Reading a minibinder's interface with a YueI family protein

The starting design is a 70-residue minibinder that sets two helices and a loop against a YueI family protein from a Peptococcaceae bacterium.

Target: MSNDWEKERLKNFAAKSELEQTIAVGIHGTPELKYEEKRRHLGEFRERVLKLLTKGQVMENKIYQEIVEALQDQRATKMLIHGDIAYRFRSKYQKIANELKKPYTIVHDPELKGDVGLVIASDQAVDVEDIYI

Starting binder: SIDFEGMNEDQRVAAAAMMEDILKEKAKSSEAFKILYLRLRRILDSNEQDQVEKLQEVADSLERLLREEQ

A model of the two together, with the target as the first chain:
Amino acid sequence: MSNDWEKERLKNFAAKSELEQTIAVGIHGTPELKYEEKRRHLGEFRERVLKLLTKGQVMENKIYQEIVEALQDQRATKMLIHGDIAYRFRSKYQKIANELKKPYTIVHDPELKGDVGLVIASDQAVDVEDIYI
Amino acid sequence: SIDFEGMNEDQRVAAAAMMEDILKEKAKSSEAFKILYLRLRRILDSNEQDQVEKLQEVADSLERLLREEQ
């Protein structure tokens, strides 16, 4: 029994796959561009970020209400905090996330770059333009 | 000796932060301190309720390791 229909399906899948890959790169960027963007946003896609703080802002002796409001947003599914930030500074945001029943992760990744210390993110694209305070 | 049960919340945060600073530095040159540091890090990252017993165990271990250095 010949698998001629299987060979034809594989050729069509490969051709379709190449077109889909080309479209995906045009819409989403290359994997290398996505990797660099995620390194700057604590491992999260930029389009999913609702609000962020710089490392310096996390280390201030205050709580930015914009972060509390972002955590309360129905689109917010998690908080990420840079692992280089000492516990004495990040504990207040960990406590708030727990009180609001939003999961958080401390990101211990030496490949992270830039000055972002805390991110409030969705599990879907939200495309917010003004994510800095 | 450190007694976490007798501390309020602010004092517990301060004491835990001091242990973090000590262990992070000591971990650079000692496997025993590195193991204890990683245990403390897991506790602080989770920030679960009722951490007092876990923090006390870390504090007791840290005091023991520091005495052994003397």
């Amino acid at each position: 029994m010949s698998n001629d229909w299987e060979k034809e399906r594989l050729k069509n899948f490969a051709a379709k796959s190449e077109l889909e890959q080309t479209i995906a790169v045009g819409i989403h960027g290359t994997p290398e561009l996505k990797y660099e963007e995620k390194r700057r946003h604590l491992g999260e896609f930029r389009e999913r970020v609702l609000k962020l703080l710089t490392k310096g802002q996390v280390m201030e002796n205050k709580i930015y209400q914009e972060i509390v409001e972002a955590l309360q947003d129905q689109r917010a599914t998690k908080m990420l905090i840079h692992g280089d930030i000492a516990y004495r500074f990040r504990s207040k945001y960990q406590k708030i996330a727990n009180e609001l029943k939003k999961p958080y992760t401390i990101v211990h990744d030496p490949e992270l770059k830039g000055d972002v210390g805390l991110v409030i993110a969705s599990d879907q694209a939200v495309d917010v333009e003004d994510i800095y305070i | 000796s450190i007694d976490f049960e007798g501390m309020n919340e602010d004092q517990r945060v301060a004491a835990a932060a001091m242990m973090e600073d000590i262990l992070k530095e000591k971990a650079k040159s000692s496997e025993a301190f590195k193991i204890l540091y990683l245990r403390l890090r897991r506790i602080l990252d989770s920030n679960e309720q009722d951490q007092v017993e876990k923090l006390q165990e870390v504090a007791d271990s840290l005091e023991r390791l520091l005495r052994e250095e003397q």

The binder's first helix lies along a target helix carrying Tyr87, Arg88, Arg90 and Lys95. Its second helix and the following loop reach Gln94, Asn98 and the stretch from Tyr104 to His108. Throughout, residues numbered up to 70 are the binder's, and higher numbers are the target's.

Every structure and outcome here is computed, and none is measured in a laboratory. Each round edits the parent, the best design so far, and is judged against it.

Round 1. Asp45, in the second helix, forms a salt bridge with Arg90, hydrogen-bonds to His108 and, through its backbone, to Tyr104, and packs against Ile106. What does leucine in place of Asp45 do?

Prediction: Binding is greatly reduced, and the binder has no reliable placement. Leucine is similar in size but uncharged, so the pocket beside Arg90 and His108 probably needs the carboxylate.

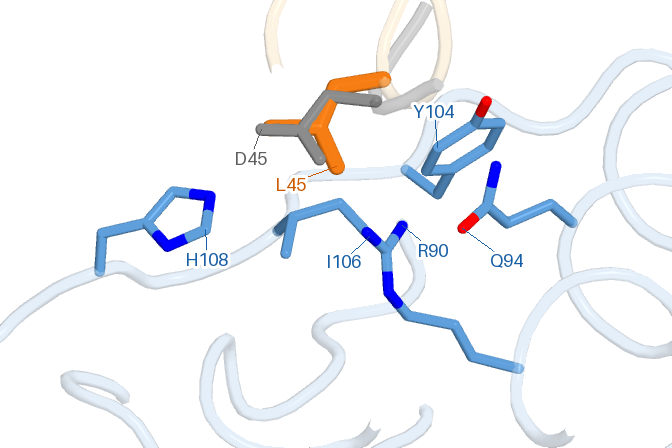
Leucine in place of Asp45, overlaid on the parent's pose near Arg90, Tyr104 and His108, with the old side chain gray, the new one orange and target residues blue. In every panel, a dashed line is a polar contact in that particular model; the text goes by what most predictions agree on, which may be fewer bonds.

Round 2. Neighboring Leu44 rests against Tyr87 and makes a backbone hydrogen bond to Gln94. How does glycine in place of Leu44 fare?

Prediction: The effect is strongly negative, leaving the pose uncertain. Glycine removes the hydrophobic surface that meets the tyrosine ring and may also loosen the helix.

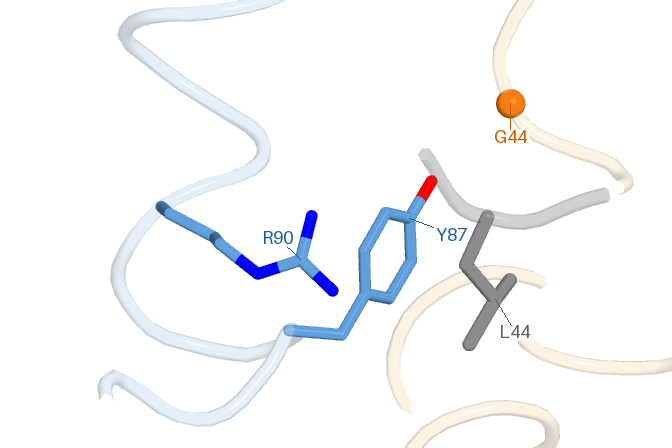
Glycine in place of Leu44, overlaid on the parent's pose near Tyr87 and Arg90.

Round 3. Leu44 touches Tyr87, and Asp45 pairs with Arg90. What follows from phenylalanine in place of Leu44 together with glutamate in place of Asp45?

Prediction: Affinity is much lower, with no dependable docking. Both edits keep the general chemistry while adding size, which suggests a tight fit, though either could be responsible.

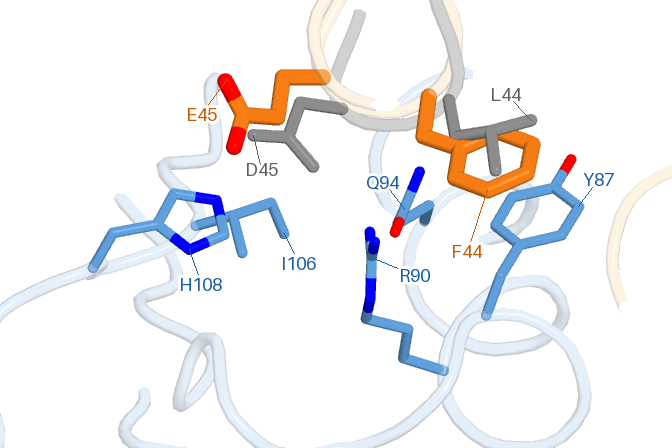
Phenylalanine in place of Leu44 and glutamate in place of Asp45, overlaid on the parent's pose near Tyr87, Arg90 and His108.

Round 4. Arg41, in the second helix, leans on His108, while the loop residue Ser46 bonds to Tyr104 through its backbone. What about valine in place of Arg41 and tyrosine in place of Ser46?

Prediction: The pair is highly damaging. Val41 only grazes His108, and Tyr46 hardly meets Tyr104. Valine probably lacks the reach, and the bulky ring may shift the loop.

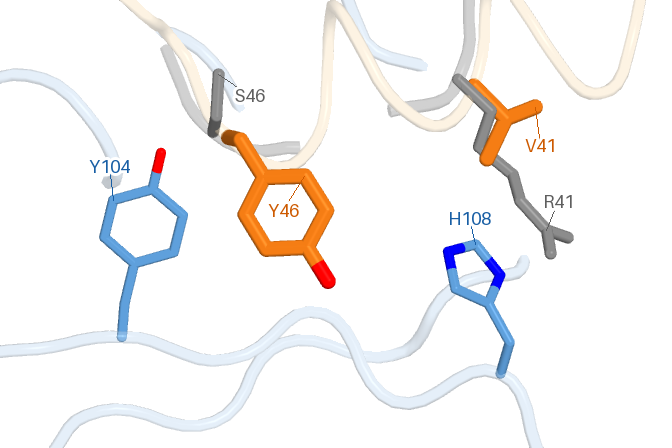
Valine in place of Arg41 and tyrosine in place of Ser46, with His108 and Tyr104.

Round 5. Glu20, in the first helix, pairs with Arg90 and hydrogen-bonds to the Tyr87 backbone. Asn47, in the loop, contacts Tyr87, Gln94 and Asn98. What happens with asparagine in place of Glu20 and threonine in place of Asn47?

Prediction: Binding falls sharply, and no convincing pose emerges. Losing the charge facing Arg90 is a plausible cause, but threonine may contribute too.

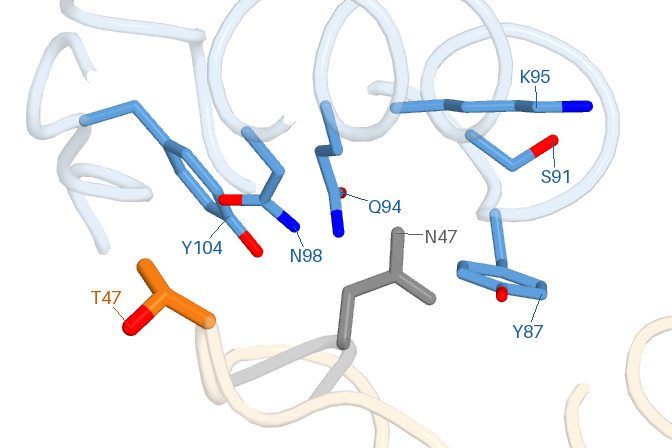
Threonine in place of Asn47, overlaid on the parent's pose near Tyr87, Gln94 and Asn98.

Round 6. Asp21, in the first helix, makes a salt bridge with Arg88. What does glutamate in place of Asp21 bring?

Prediction: Binding is improved, and this design becomes the parent. The salt bridge persists. Asn47 now hydrogen-bonds to the Tyr104 backbone and Gln49 touches Asn98, while Asp45 loses its backbone bond to Tyr104. Glutamate keeps the charge and generally suits helices better, but the gain may also reflect the resettled loop.

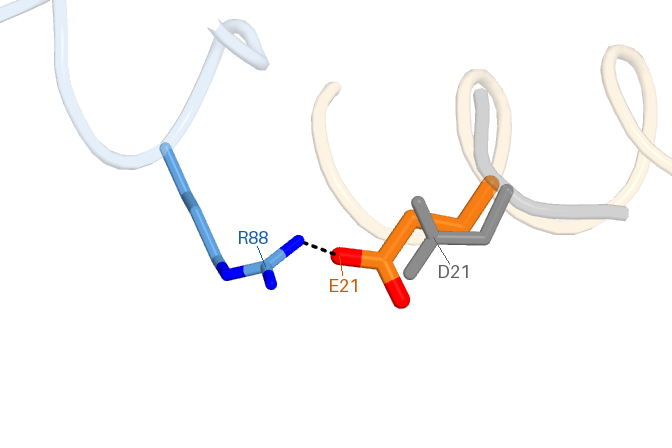
Glutamate in place of Asp21, with Arg88.

Round 7. Val13, in the first helix, packs against Tyr87, and Glu20 engages both Tyr87 and Arg90. How do phenylalanine in place of Val13 and aspartate in place of Glu20 perform?

Prediction: Affinity is far lower. Phe13 spreads across Tyr87, Arg88 and Ser91, but Asp20 loses the salt bridge and scarcely reaches Tyr87. Ala16 and Ala17 also lose their contacts. The ring may prop the helix away, or aspartate may be too short.

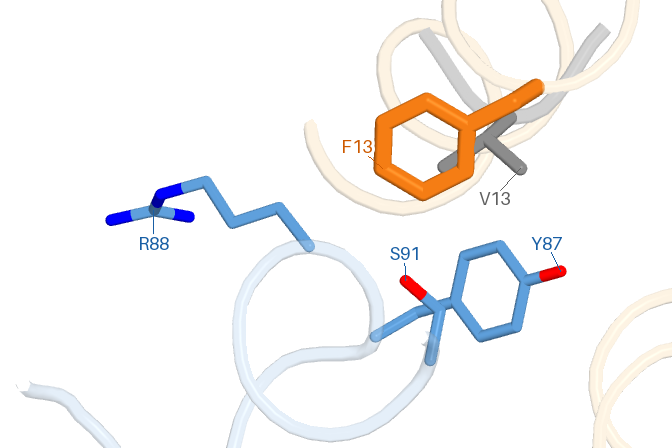
Phenylalanine in place of Val13, with Tyr87, Arg88 and Ser91.

Round 8. Ala16, in the same helix, sits against Tyr87, and Glu21 pairs with Arg88. What is the effect of valine in place of Ala16 and tyrosine in place of Glu21?

Prediction: It is strongly negative, and the binder's position becomes doubtful. Branched valine may crowd Tyr87, while tyrosine cannot form the salt bridge. Their shares cannot be separated.

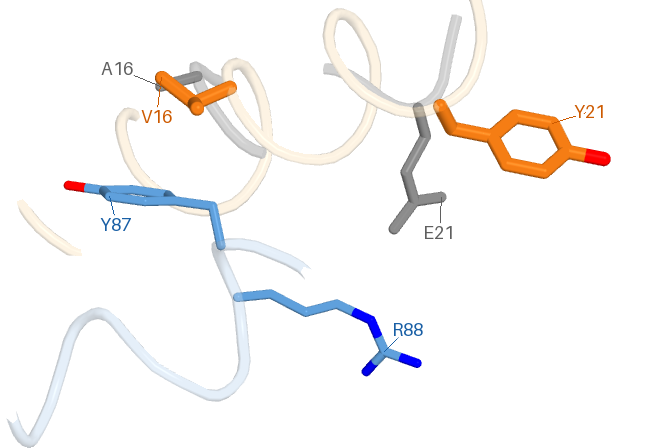
Valine in place of Ala16 and tyrosine in place of Glu21, with Tyr87 and Arg88.

Round 9. Ala17 touches Arg88 from within the first helix. What does proline in place of Ala17 do?

Prediction: It greatly diminishes binding, and no trustworthy pose remains. Proline lacks the amide hydrogen a helix needs, so it probably distorts the segment carrying Glu20 and Glu21.

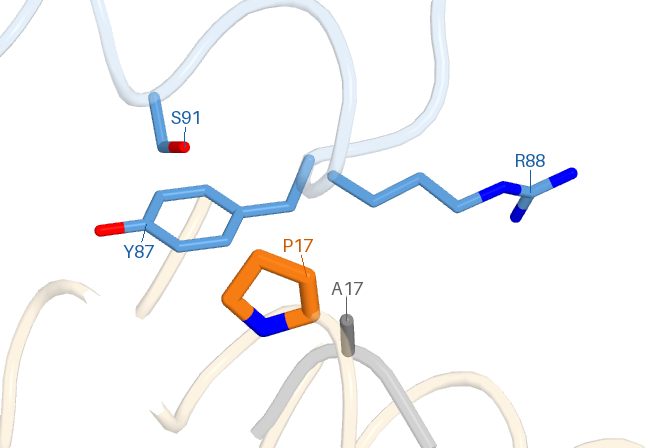
Proline in place of Ala17, with Tyr87, Arg88 and Ser91.

Round 10. Glu21 pairs with Arg88, and the Ser46 backbone bonds to Tyr104. What comes of tryptophan in place of Glu21 and leucine in place of Ser46?

Prediction: Binding is much reduced. Trp21 finds no lasting partner, whereas Leu46 keeps the backbone bond. Asp45 gains contacts, but Asn47 lets go of Tyr104 and Gln49 leaves Asn98. The missing salt bridge and the rearranged loop are both possible causes.

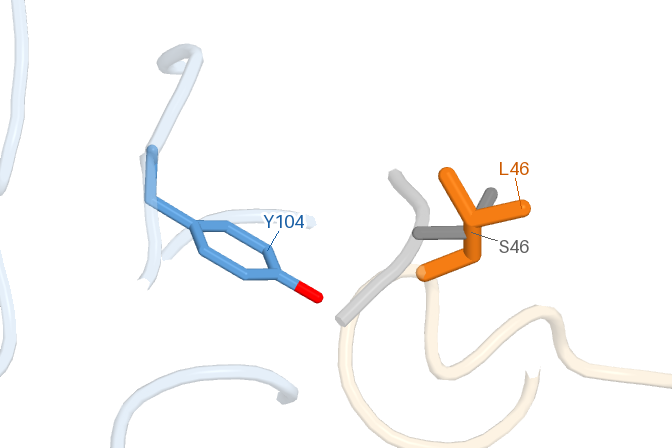
Leucine in place of Ser46, with Tyr104.

Round 11. Along the first helix, Glu9 forms a salt bridge with Lys95, as Glu21 does with Arg88. How do isoleucine in place of Glu9 and tyrosine in place of Glu21 fare?

Prediction: Together they are very damaging. Neither new side chain stays in contact with the target, suggesting that hydrophobic bulk is a poor substitute for charge opposite these basic residues.

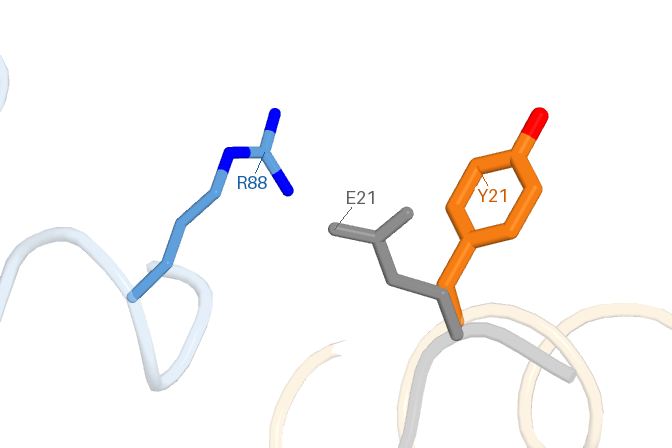
Tyrosine in place of Glu21, with Arg88.

Round 12. Asn47 lies against Tyr104 and hydrogen-bonds to its backbone. What happens with phenylalanine in place of Asn47?

Prediction: Affinity is much lower. The ring touches Asn98 and the run from Lys101 to Tyr104, yet the hydrogen bond is gone. This patch appears to value a polar partner for its backbone over broad packing.

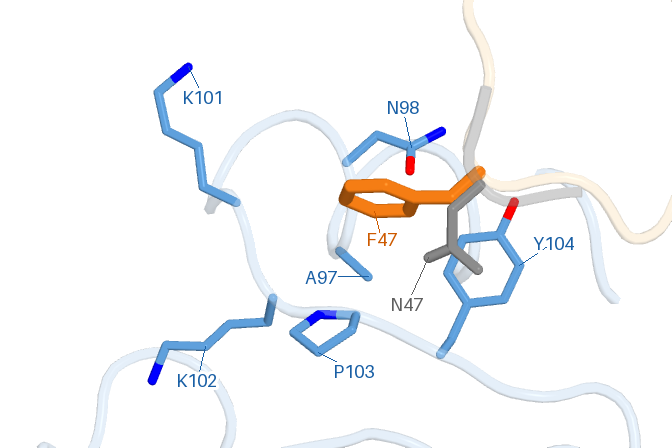
Phenylalanine in place of Asn47, with Asn98 and Lys101 through Tyr104.

Round 13. Glu20 packs on Tyr87, bonds to its backbone and pairs with Arg90. What does glycine in place of Glu20 do?

Prediction: Binding drops steeply, with no settled placement. These interactions probably depend on the glutamate side chain, and glycine may weaken the helix as well.

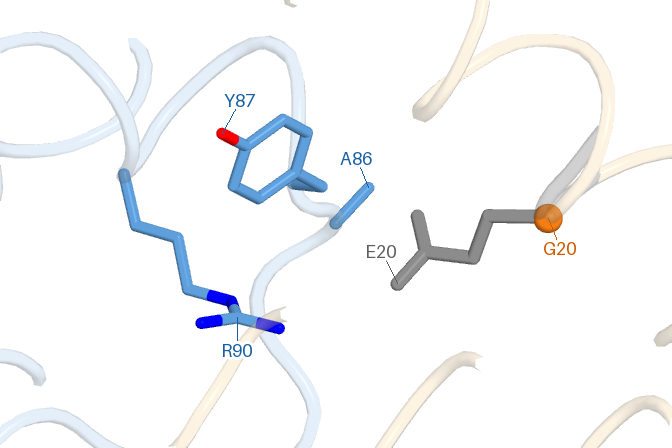
Glycine in place of Glu20, overlaid on the parent's pose near Ala86, Tyr87 and Arg90.

Round 14. Ala17 touches Arg88, and Asn47 bonds to the Tyr104 backbone. What follows from glycine in place of Ala17 and glutamine in place of Asn47?

Prediction: The pair boosts binding, and both edits pass into the new parent. Gly17 merely brushes Tyr87. Gln47 hydrogen-bonds to Asn98 and the backbones of Lys102 and Tyr104, and packs against Pro103 and Tyr104. Val13 gains Ser91 and Asp45 regains its backbone bond to Tyr104, while Gln49 leaves Asn98. The longer amide's reach is a likely explanation, though neither edit is tested alone.

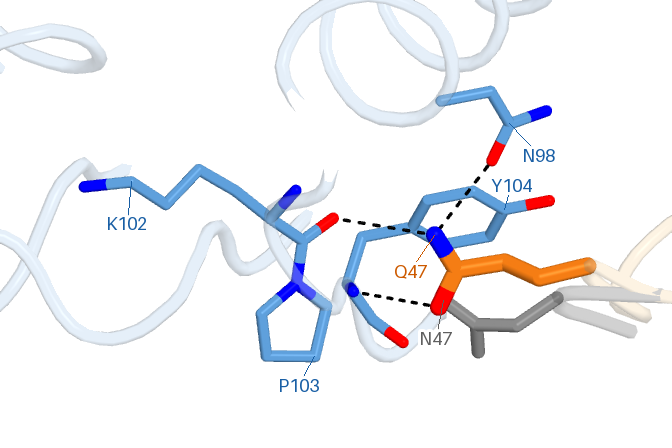
Glutamine in place of Asn47, with Asn98, Lys102, Pro103 and Tyr104.

Round 15. Glu21 still pairs with Arg88. What does aspartate in place of Glu21 do in this parent?

Prediction: Binding is essentially unchanged, and the parent keeps glutamate. The salt bridge survives, although Glu20 stops packing on Tyr87. Charge seems to matter more than length here, and glutamate's earlier advantage may depend on the surrounding design.

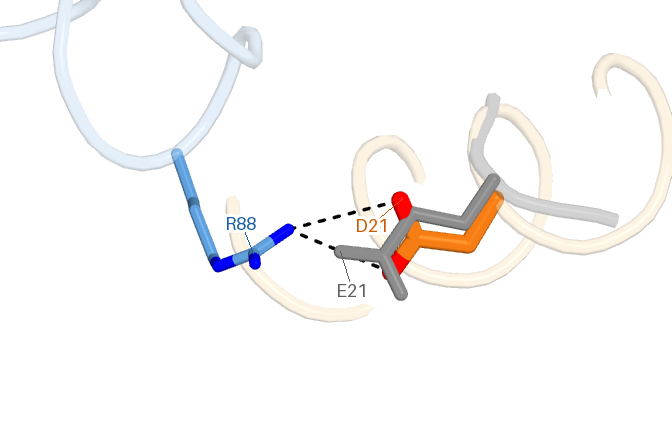
Aspartate in place of Glu21, with Arg88.

Round 16. Asp45 engages Arg90, Tyr104, Ile106 and His108, and Ser46 bonds to Tyr104. What about isoleucine in place of Asp45 and methionine in place of Ser46?

Prediction: The effect is severely negative, and the docking is unreliable. As in round 1, losing the carboxylate could account for it, so little can be said about methionine.

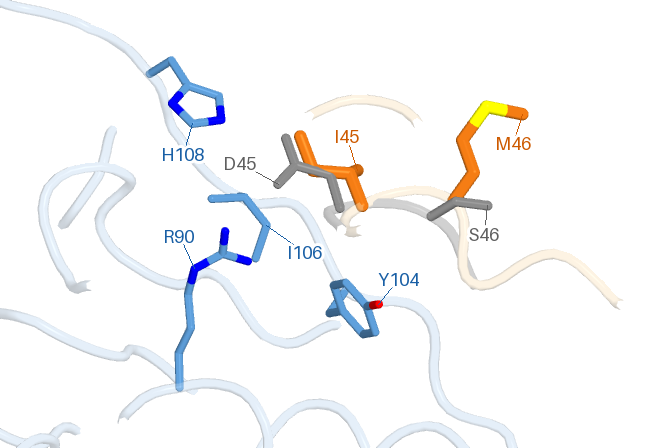
Isoleucine in place of Asp45 and methionine in place of Ser46, overlaid on the parent's pose near Arg90, Tyr104 and His108.

Round 17. Ser46 bonds to Tyr104, and Gln47 links Asn98, Lys102 and Tyr104. How do lysine in place of Ser46 and glycine in place of Gln47 perform?

Prediction: Affinity is lower. Lys46 keeps the backbone bond, but Gly47 makes only faint contact with Asn98 and Tyr104. Farther off, Glu9 stops packing on Lys95 and Val13 leaves Ser91. Losing glutamine's hydrogen bonds probably matters, though lysine may share the cost.

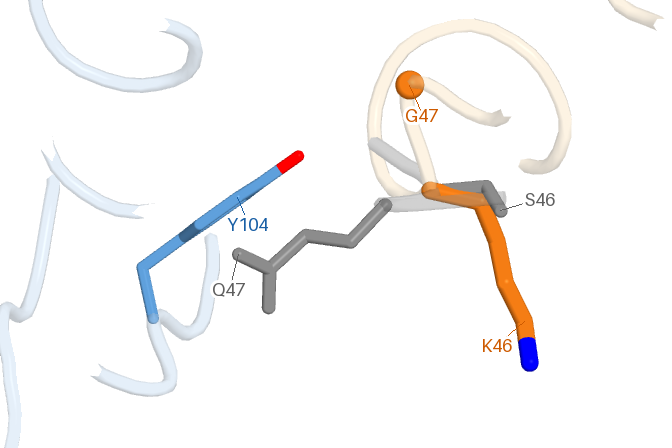
Lysine in place of Ser46 and glycine in place of Gln47 near Tyr104, with the parent overlaid on the new pose.

Round 18. Arg41 packs against His108 and hydrogen-bonds to it. What does methionine in place of Arg41 do?

Prediction: Binding is reduced. Met41 only skims Arg90 and His108, and Glu20 loses its salt bridge with Arg90. Methionine is long but lacks arginine's hydrogen-bond donors, which may help organize this polar cluster.

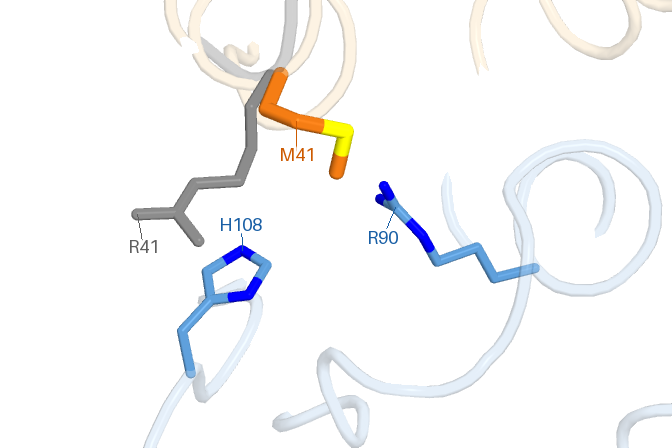
Methionine in place of Arg41, with Arg90 and His108.

Round 19. Glu20 holds Arg90 and the Tyr87 backbone. What is the effect of asparagine in place of Glu20 on its own?

Prediction: It is highly damaging, with no credible pose, so this edit could by itself explain round 5. Taken with the glycine and aspartate variants, it suggests that the position needs both charge and reach.

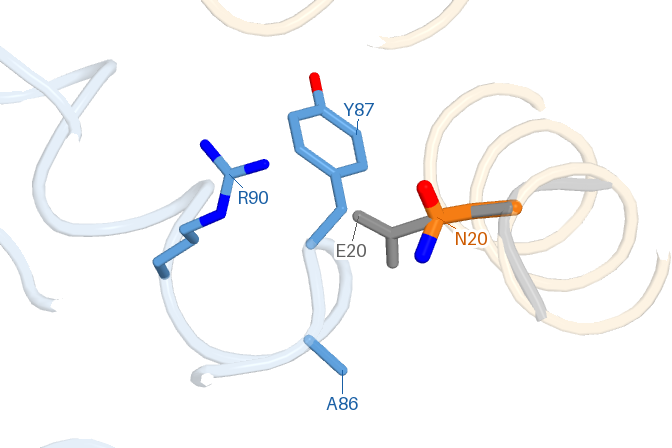
Asparagine in place of Glu20, overlaid on the parent's pose near Ala86, Tyr87 and Arg90.

The best design overall comes from round 14 and carries glycine in place of Ala17, glutamate in place of Asp21 and glutamine in place of Asn47. Its predicted binding is greatly improved over the start, and its interface is modelled with confidence.

Final binder: SIDFEGMNEDQRVAAAGMMEEILKEKAKSSEAFKILYLRLRRILDSQEQDQVEKLQEVADSLERLLREEQ

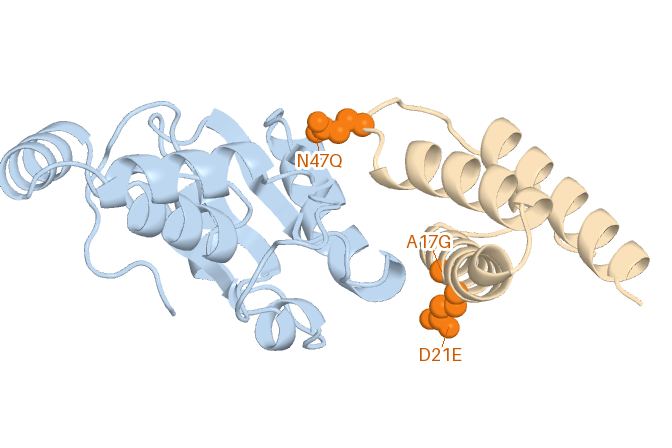
The whole final complex, with the target pale blue, the binder pale orange and side chains that differ from the start as orange spheres.

For this target, the predictions favor acids facing the basic residues: Glu20 and Asp45 at Arg90, and either glutamate or aspartate at position 21 for Arg88. Glu9 at Lys95 fits the pattern, though it is never edited alone. Around Tyr87 they favor Leu44 and, more tentatively, compact side chains at positions 13 and 16. They also favor hydrogen-bonding side chains, with Arg41 at His108 and Gln47 reaching Asn98 and the backbone from Lys102 to Tyr104. Ser46 contributes through its backbone, leaving its side-chain needs unsettled.

The predictions argue against trading the acids for hydrophobic residues, shortening Glu20, stripping the side chain from Leu44, putting proline at position 17 or placing an aromatic ring at position 47, even where that ring touches more of the target.